# Reading a minibinder's interface with interleukin-4

The target is interleukin-4.

Target sequence: MGLPAQLPVTLLCLLAGTAHFIQGRRGDIILPEVIKTLNILTERKTPCTKLMIADALAVPKNTTEREAVCRAATALRQFYLHHKVSWCFKEHGELGDLRLLRGLDRNLCSMAKLSNCPGKEARQTTLEDFLDRLKTAMQEKYSKRQS

Starting minibinder: SGEEEMKKFMIMLSRLTIKNLKIMIAMYKKDIKILSEGDLKGDEGTKKIKKKFRKNIKANRKLIKMLRKLIKKLS

Predicted starting complex, target first:
């Protein structure tokens, strides 16, 4: 009795399965960077985080995750492009945080594979609340991908 | 011989799989670090997710040990 006849097939399946896992994660490494950016922004309680942003995270129950992420990116873009917001960050010497918000927008759009998602959000919330809620959502998303 | 060529092939597959398993372990460790550095590090949900990742790391290490024994047996 030599080696089991199924052993080469089992090894091929393991190799293919592990490669598939790694390949998928490599295509979606943006999410860890998003979470890192959100950690930095939420730990910095600047006066500019009290400014209002469209509450794009208050979405209908039938909204897809992809659409929700894209709407969040659009809300961030509308926020940091506003002259009032740019002035706040400049006045308080927090232009680095503005750069982080711009990077966050780009990374969220990349995850959603969409660059502009118009919303009908009439409600507003503070940037601080928005970022805290977004951070929680992204941490949960990351955990689901690992399982 | 055909048997020796098959043994060489299985050793190669096992080594490549071990390399991939080590990469997966590193990915889980990075994920655990990210979750541990967040504001929700004490949250029960976060603790459950980290526990799941640690379980996955342990399983991958066991599989590496099994593949190393297989390589030794085939050598």
């Amino acid at each position: 009795m030599g080696l089991p006849a199924q052993l080469p097939v089992t090894l091929l399946c393991l190799l293919a399965g592990t490669a598939h896992f790694i390949q998928g994660r490599r295509g979606d490494i943006i999410l860890p960077e998003v979470i890192k950016t959100l950690n930095i922004l939420t730990e910095r309680k600047t006066p500019c985080t009290k400014l209002m942003i469209a509450d794009a995270l208050a979405v209908p129950k039938n909204t897809t995750e992809r659409e929700a992420v894209c709407r969040a990116a659009t809300a961030l873009r509308q926020f940091y492009l506003h002259h009032k917001v740019s002035w706040c960050f400049k006045e308080h010497g927090e232009l680095g945080d503005l750069r982080l918000l711009r990077g966050l927008d780009r990374n969220l759009c990349s995850m959603a594979k969409l660059s502009n998602c118009p919303g009908k959000e009439a409600r507003q919330t503070t940037l601080e609340d928005f970022l805290d809620r977004l951070k929680t959502a992204m941490q949960e998303k990351y955990s689901k991908r690992q399982s | 011989s055909g048997e020796e060529e098959m043994k060489k092939f299985m050793i190669m597959l096992s080594r490549l799989t071990i390399k991939n398993l080590k990469i997966m372990i590193a990915m889980y460790k990075k994920d655990i670090k990210i979750l541990s550095e967040g504001d929700l590090k004490g949250d029960e949900g976060t603790k459950k997710i980290k526990k799941k990742f640690r379980k996955n790391i342990k399983a991958n290490r066991k599989l590496i040990k099994m593949l190393r024994k297989l390589i030794k047996k085939l050598s």

Every structure and every effect on binding described here comes from computation, not experiment.

## Along the target's leucine-rich helix

Were the binder to take on Leu13→Gly/Thr17→Ile, the predicted result would be about the same binding as the starting design. Both changes sit in the binder's first helix. Leu13 rests against the target's Leu11 and Leu12, and glycine, with no side chain, gives up those contacts. Meanwhile, isoleucine at position 17 reaches the target's Leu11, Leu14 and Leu15, where threonine meets only Leu14. The binder's Leu21 also loses touch with target Thr18.

A gain and a loss may be cancelling, but this candidate alone cannot separate them. The starting design remains the parent sequence, the best design so far and the one on which the next candidate is built.

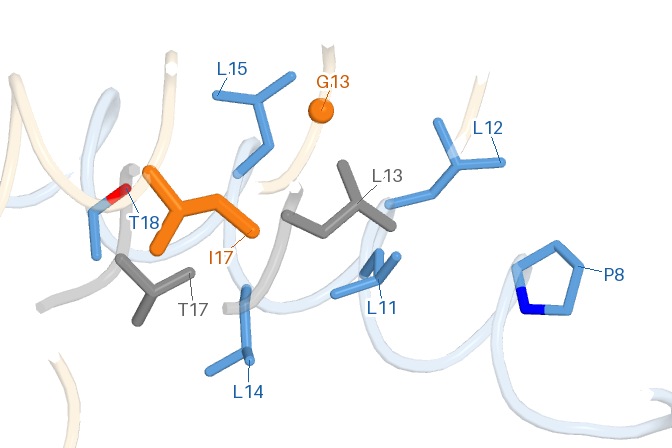
Leu13→Gly/Thr17→Ile near target Leu11, Leu12, Leu14 and Leu15, with old side chains in gray, new in orange and target residues in blue. In every panel, a dashed line is a polar contact in that particular model; the text goes by what most predictions agree on, which may be fewer bonds.

The binder bearing Leu63→Ile is predicted to engage the target about as tightly as the parent sequence does. This position, in the binder's second helix, only grazes the target's Leu14 with either side chain. Moving a branch within a hydrophobic residue seems to matter little at such a marginal contact, and the change is not kept.

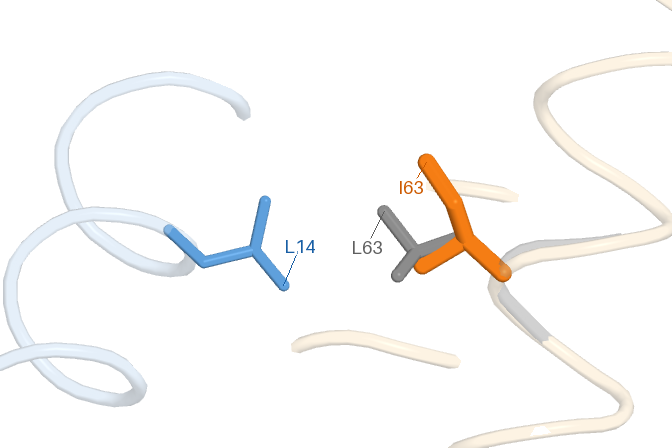
Leu63→Ile beside target Leu14, with the old binder laid onto the new pose.

According to the prediction, the Asn20→Tyr variant binds much like the parent sequence. In the binder's first helix, Asn20 hydrogen-bonds to the target's Thr18 and lies against both Thr18 and Ile22. Tyrosine loses the hydrogen bond but spreads farther, adding target Leu15 and Ala19, while the binder's Ile34 picks up target Lys36. The wider coverage may simply repay the lost polar interaction. Asn20 stays.

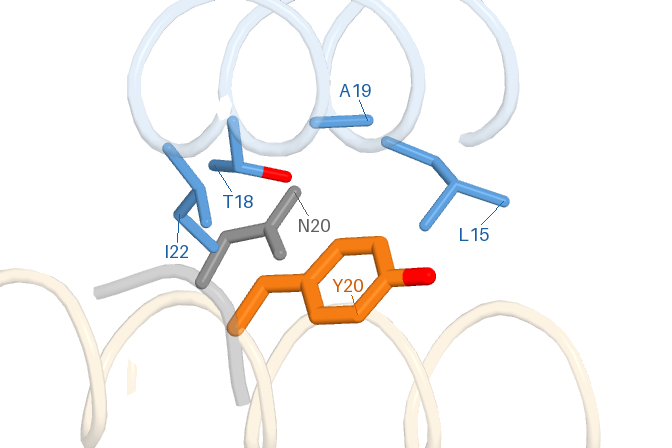
Asn20→Tyr with target Leu15, Thr18, Ala19 and Ile22.

## Toward the ends of the binder's first helix

The Ser14→Thr/Glu37→Gly pair is essentially neutral for predicted affinity. Binder position 14 only brushes the target's Leu11, whether it holds serine or threonine. At the far end of the helix, Glu37 has no consistent partner, and glycine there hardly meets target Lys36.

New contacts do appear elsewhere: binder Leu35 meets target Ile35, binder Asp43 forms a salt bridge with target Lys135, and binder Thr46 hydrogen-bonds to target Gln139. The contacts do not explain why these additions bring no benefit. Neither change is carried forward.

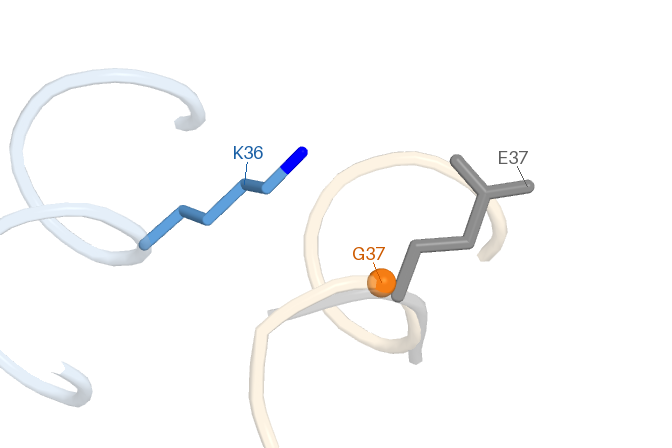
Glu37→Gly near target Lys36, with the old binder superimposed on the new pose.

With Met6→Phe in place, the binder would be expected to bind about as well as the parent sequence. Met6, near the start of the first helix, leans on the target's Pro8. The aromatic ring keeps that contact and adds target Leu3, but the binder's Leu70 parts from target Leu11. This looks like an even trade between two workable hydrophobic residues, and methionine remains.

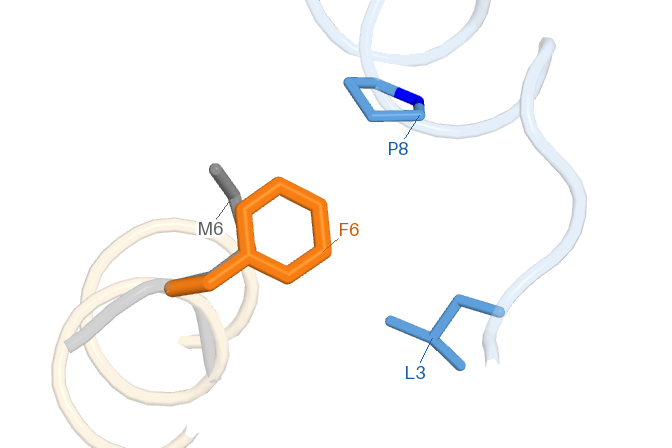
Met6→Phe with target Leu3 and Pro8, the old binder overlaid on the new pose.

A binder carrying Phe9→Ile holds the target, in the model, about as tightly as the parent sequence. Phe9 makes only glancing contact with the target's Leu12, and the smaller isoleucine has no lasting contact at all. The ring apparently contributes little to the interface, though replacing it offers no advantage either.

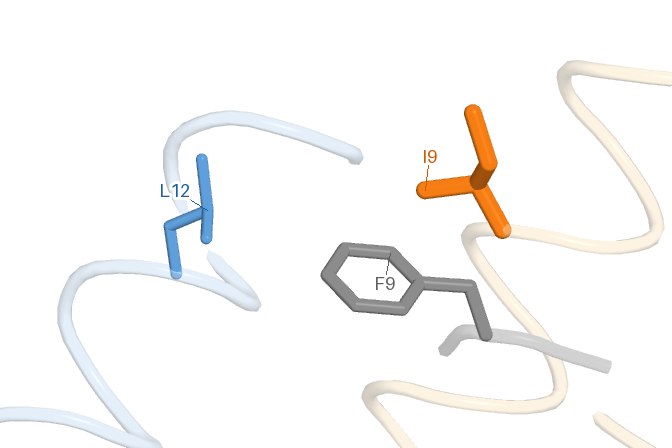
Phe9→Ile near target Leu12.

The prediction for Phe9→Leu is likewise no real difference from the parent sequence. Leucine generally suits a helix better than isoleucine does, but it too finds no stable partner on the target. Together, the two candidates suggest that binder position 9 is peripheral and accepts several hydrophobic shapes. Phe9 is retained.

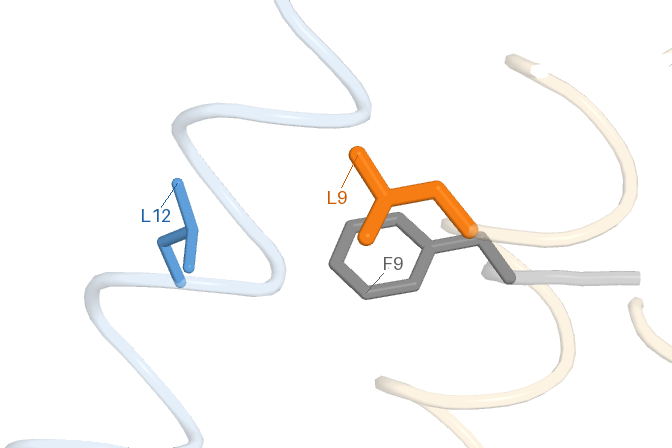
Phe9→Leu near target Leu12.

## The second helix and the target's C-terminal end

The Phe53→Arg substitution leaves computed affinity roughly unchanged. In the binder's second helix, Phe53 lies against the target's Gln146. Arginine gives up that contact and sits near target Arg25, bringing two positive charges together. The binder also shifts on the target, and its Leu21 loses contact with target Thr18. Like charges usually repel, so the shift may help accommodate them, but the contacts do not settle why there is no net cost. The parent sequence stands.

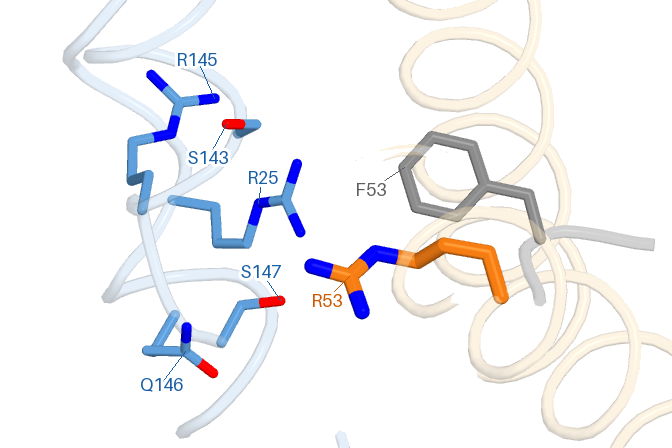
Phe53→Arg with target Arg25, Ser143, Arg145, Gln146 and Ser147.

## The middle of the first helix

Were the binder to adopt Leu13→Val, its modelled binding would stay about level with the parent sequence. Valine preserves leucine's contacts with the target's Leu11 and Leu12 and adds Leu15, while the binder's Phe9 settles against target Leu12. A shorter hydrophobic side chain appears sufficient for this patch, without being better. Leu13 stays.

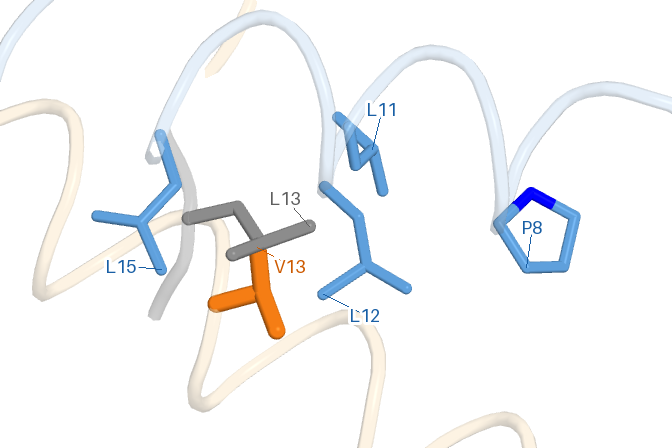
Leu13→Val among target Pro8, Leu11, Leu12 and Leu15.

The binder bearing Leu16→Met/Met27→Asp is predicted to engage the target far less tightly than the parent sequence does. In the parent, Leu16 touches the target's Leu15, and Met27 lies across target Phe21 and Ile22. The variant cannot be placed reliably on the target, so there are no new contacts to inspect.

Chemistry makes Asp27 the likelier cause. It puts a short, charged group where a long, nonpolar one covers a hydrophobic surface, and stripping water from a carboxylate is costly. Methionine for leucine is a milder swap. Still, neither change is tested alone, and both are discarded.

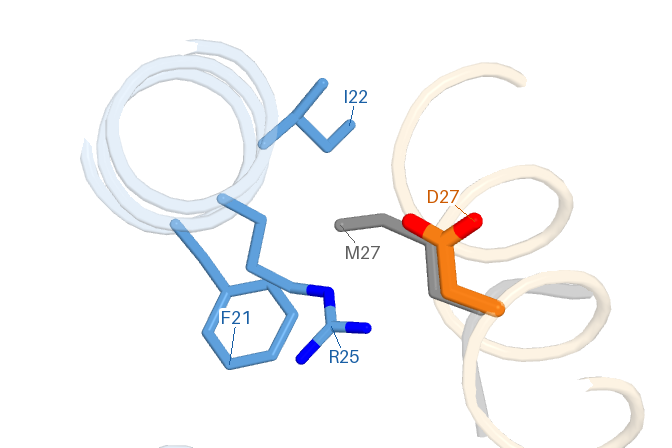
Met27→Asp near target Phe21, Ile22 and Arg25, with the variant laid onto the earlier design's pose.

According to the prediction, Thr17→Ile on its own binds the target better than the parent sequence. Threonine contacts only the target's Leu14, whereas isoleucine fits among Leu11, Leu14 and Leu15. Both residues branch close to the backbone, but isoleucine replaces the hydroxyl with a larger hydrocarbon group, plausibly a better match for a cluster of leucines. Farther along, binder Ile34 gains target Glu33 and Lys36, and binder Leu35 gains target Ile35, although binder Leu21 loses target Thr18.

The first candidate contains this same change alongside Leu13→Gly and shows no predicted gain. That suggests glycine cancels the benefit, through lost packing, a less stable helix or both. Ile17 becomes part of the parent sequence.

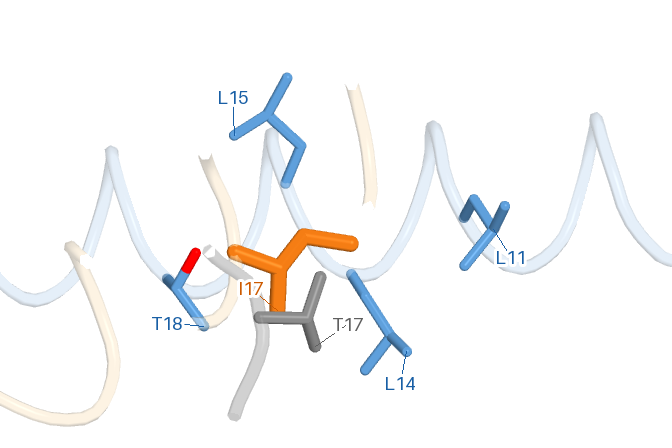
Thr17→Ile with target Leu11, Leu14, Leu15 and Thr18.

## The polar surface facing the second helix

The Phe53→Asn/Lys55→Glu pair greatly enhances predicted affinity over the new parent sequence. In that parent, the Phe53 ring rests against the target's Tyr142 and Gln146. Asparagine hydrogen-bonds to both instead. Its small amide can donate and accept hydrogen bonds, which seems well suited to these polar neighbors. Binder position 55 has no consistent target contact as either lysine or glutamate.

Elsewhere, binder Asp31 gains contact with target Pro32. Binder Met10 and Leu35 lose target Leu3 and Tyr142, respectively, and a backbone hydrogen bond from binder Leu40 to target Glu43 disappears. Asn53 offers the more direct explanation, but this candidate cannot divide the credit. Both changes join Ile17 in the parent sequence.

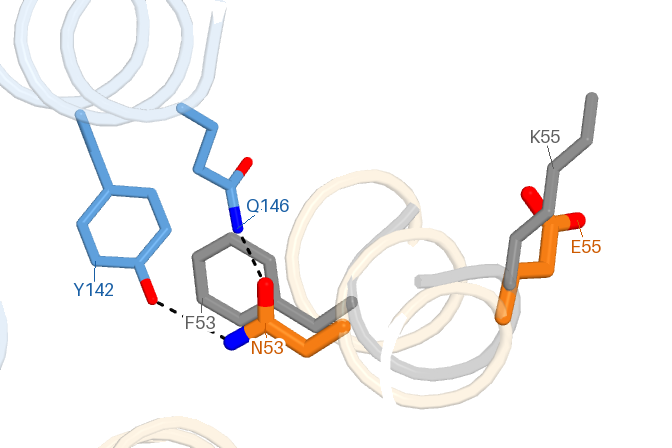
Phe53→Asn/Lys55→Glu with target Tyr142 and Gln146.

If the binder took on Thr46→Ile, the expected result would be little change in binding. Thr46, in the second helix, hydrogen-bonds to the target's Asn39 and Gln139. Isoleucine has no hydroxyl for those bonds and instead nestles against target Ile35 and Asn39.

In the binder's loop, Asp39 gains a hydrogen bond to target Asn39, and Lys41 gains one to the backbone of target Glu43. Against that, binder Asp31 loses its salt bridge with target Arg25, and binder Asp43 no longer presses against target Lys135. These exchanges appear to balance, and Thr46 stays. The swap that helps beside the target's leucines thus has no clear predicted value where threonine's hydroxyl already has partners.

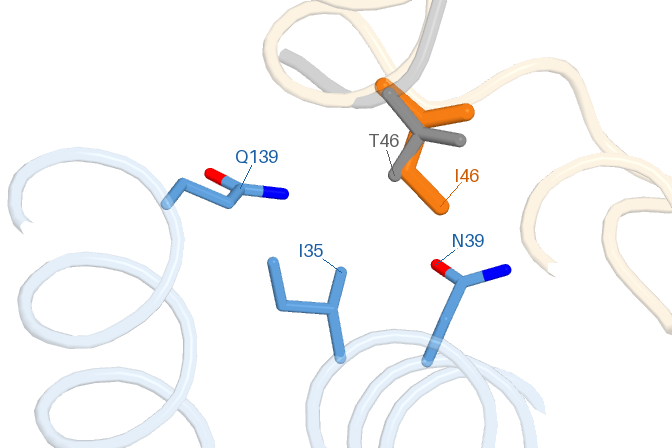
Thr46→Ile with target Ile35, Asn39 and Gln139.

## The flank and ends of the first helix

The binder with Leu16→Ile is modelled as engaging the target about as tightly as the parent sequence. Either side chain sits against the target's Leu15, and the binder's Leu21 regains contact with target Thr18. Position 16 seems to accept either branching pattern, so the parent keeps its leucine.

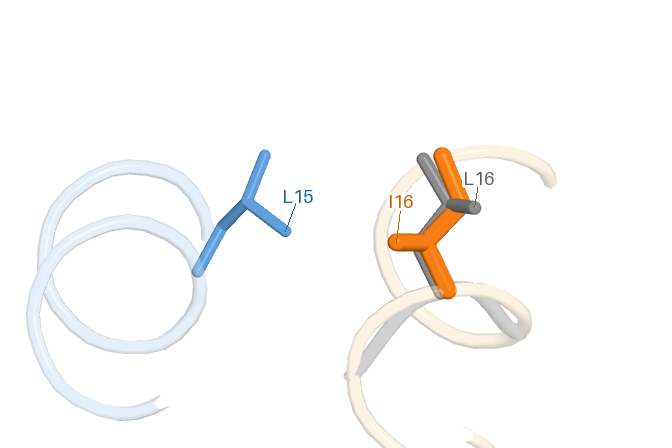
Leu16→Ile beside target Leu15.

By the prediction, the Ser1→Asn/Glu37→Lys variant binds much as the parent sequence does. The binder's first residue has no regular target contact in either form. Glu37, in the current parent, lies against the target's Lys36 and forms a salt bridge with it, whereas lysine only skims that residue. Losing the bridge has no evident cost in this pair, perhaps because charges at the edge of an interface are screened by water. Neither change is kept.

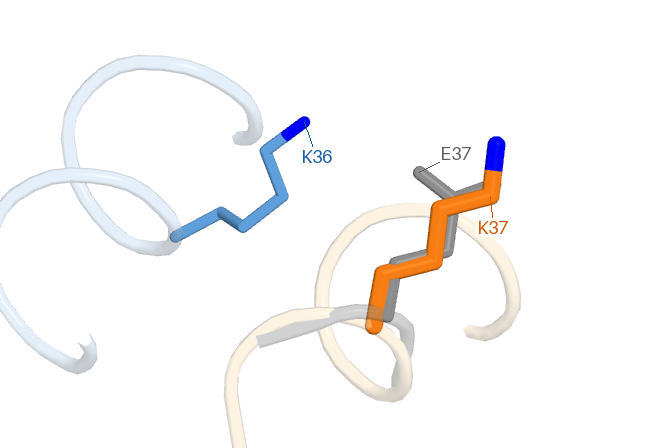
Glu37→Lys beside target Lys36.

## Beside the target's Tyr142 and Gln146

The Asn53→Phe substitution sharply reduces predicted affinity relative to the parent sequence. The restored ring still contacts the target's Tyr142 and Gln146, but the hydrogen bonds to both are gone. Binder Leu35 regains target Tyr142, and binder Lys52 forms hydrogen bonds to the target's Ser147 and the backbone of its Ser143, yet these do not make up the difference.

Because Glu55 remains in place, this candidate isolates position 53. It supports asparagine as the main source of the earlier pair's gain, while leaving open whether Glu55 adds anything. Asn53 is retained.

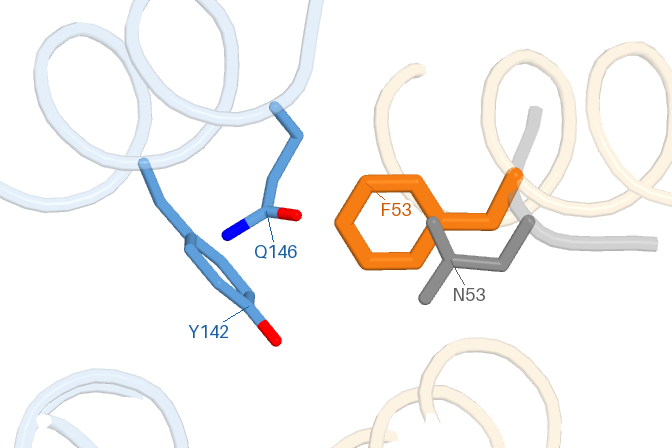
Asn53→Phe with target Tyr142 and Gln146.

## The whole interface

The best design overall carries Thr17→Ile/Phe53→Asn/Lys55→Glu. It is predicted to bind far better than the starting design, and its interface is modelled with confidence.

Final minibinder: SGEEEMKKFMIMLSRLIIKNLKIMIAMYKKDIKILSEGDLKGDEGTKKIKKKNRENIKANRKLIKMLRKLIKKLS

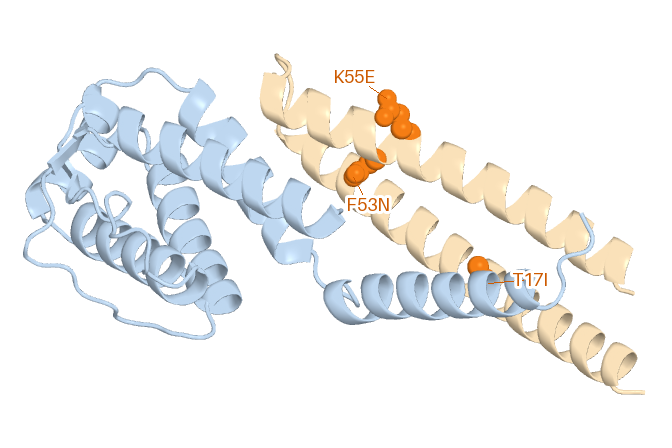
The whole final complex, with the target in pale blue, the binder in pale orange and the side chains that differ from the start as orange spheres.

The predictions favor a long hydrophobic face on the binder's first helix. Met6, Met10, Leu13, Leu16 and Ile17 cover the target's leucine-rich stretch from Leu7 to Leu15, helped by binder Leu70. Isoleucine is preferred to threonine at position 17, while positions 6, 13 and 16 tolerate at least one other hydrophobic shape. The binder's Ile23, Met24, Met27 and Tyr28 continue that face over target Phe21 and Ile22, and binder Ile34 and Leu35 extend it around target Pro32.

Toward the target's C-terminal end, the predictions favor well-placed polar groups. The clearest preference is for asparagine over phenylalanine at binder position 53, where it hydrogen-bonds to target Tyr142 and Gln146. Arginine, tried in the starting design, brings no such gain, so polarity alone seems insufficient. Binder Asp31, Asp43 and Thr46 add further polar links, although position 46 also accepts isoleucine.

The predictions argue against glycine at binder position 13, a return to phenylalanine at 53 and, less certainly, aspartate at 27. Changes at the margins make little difference, and extra contacts do not by themselves improve predicted binding. What the predictions favor is hydrocarbon against the target's leucines and a compact hydrogen-bonding side chain beside its Tyr142 and Gln146.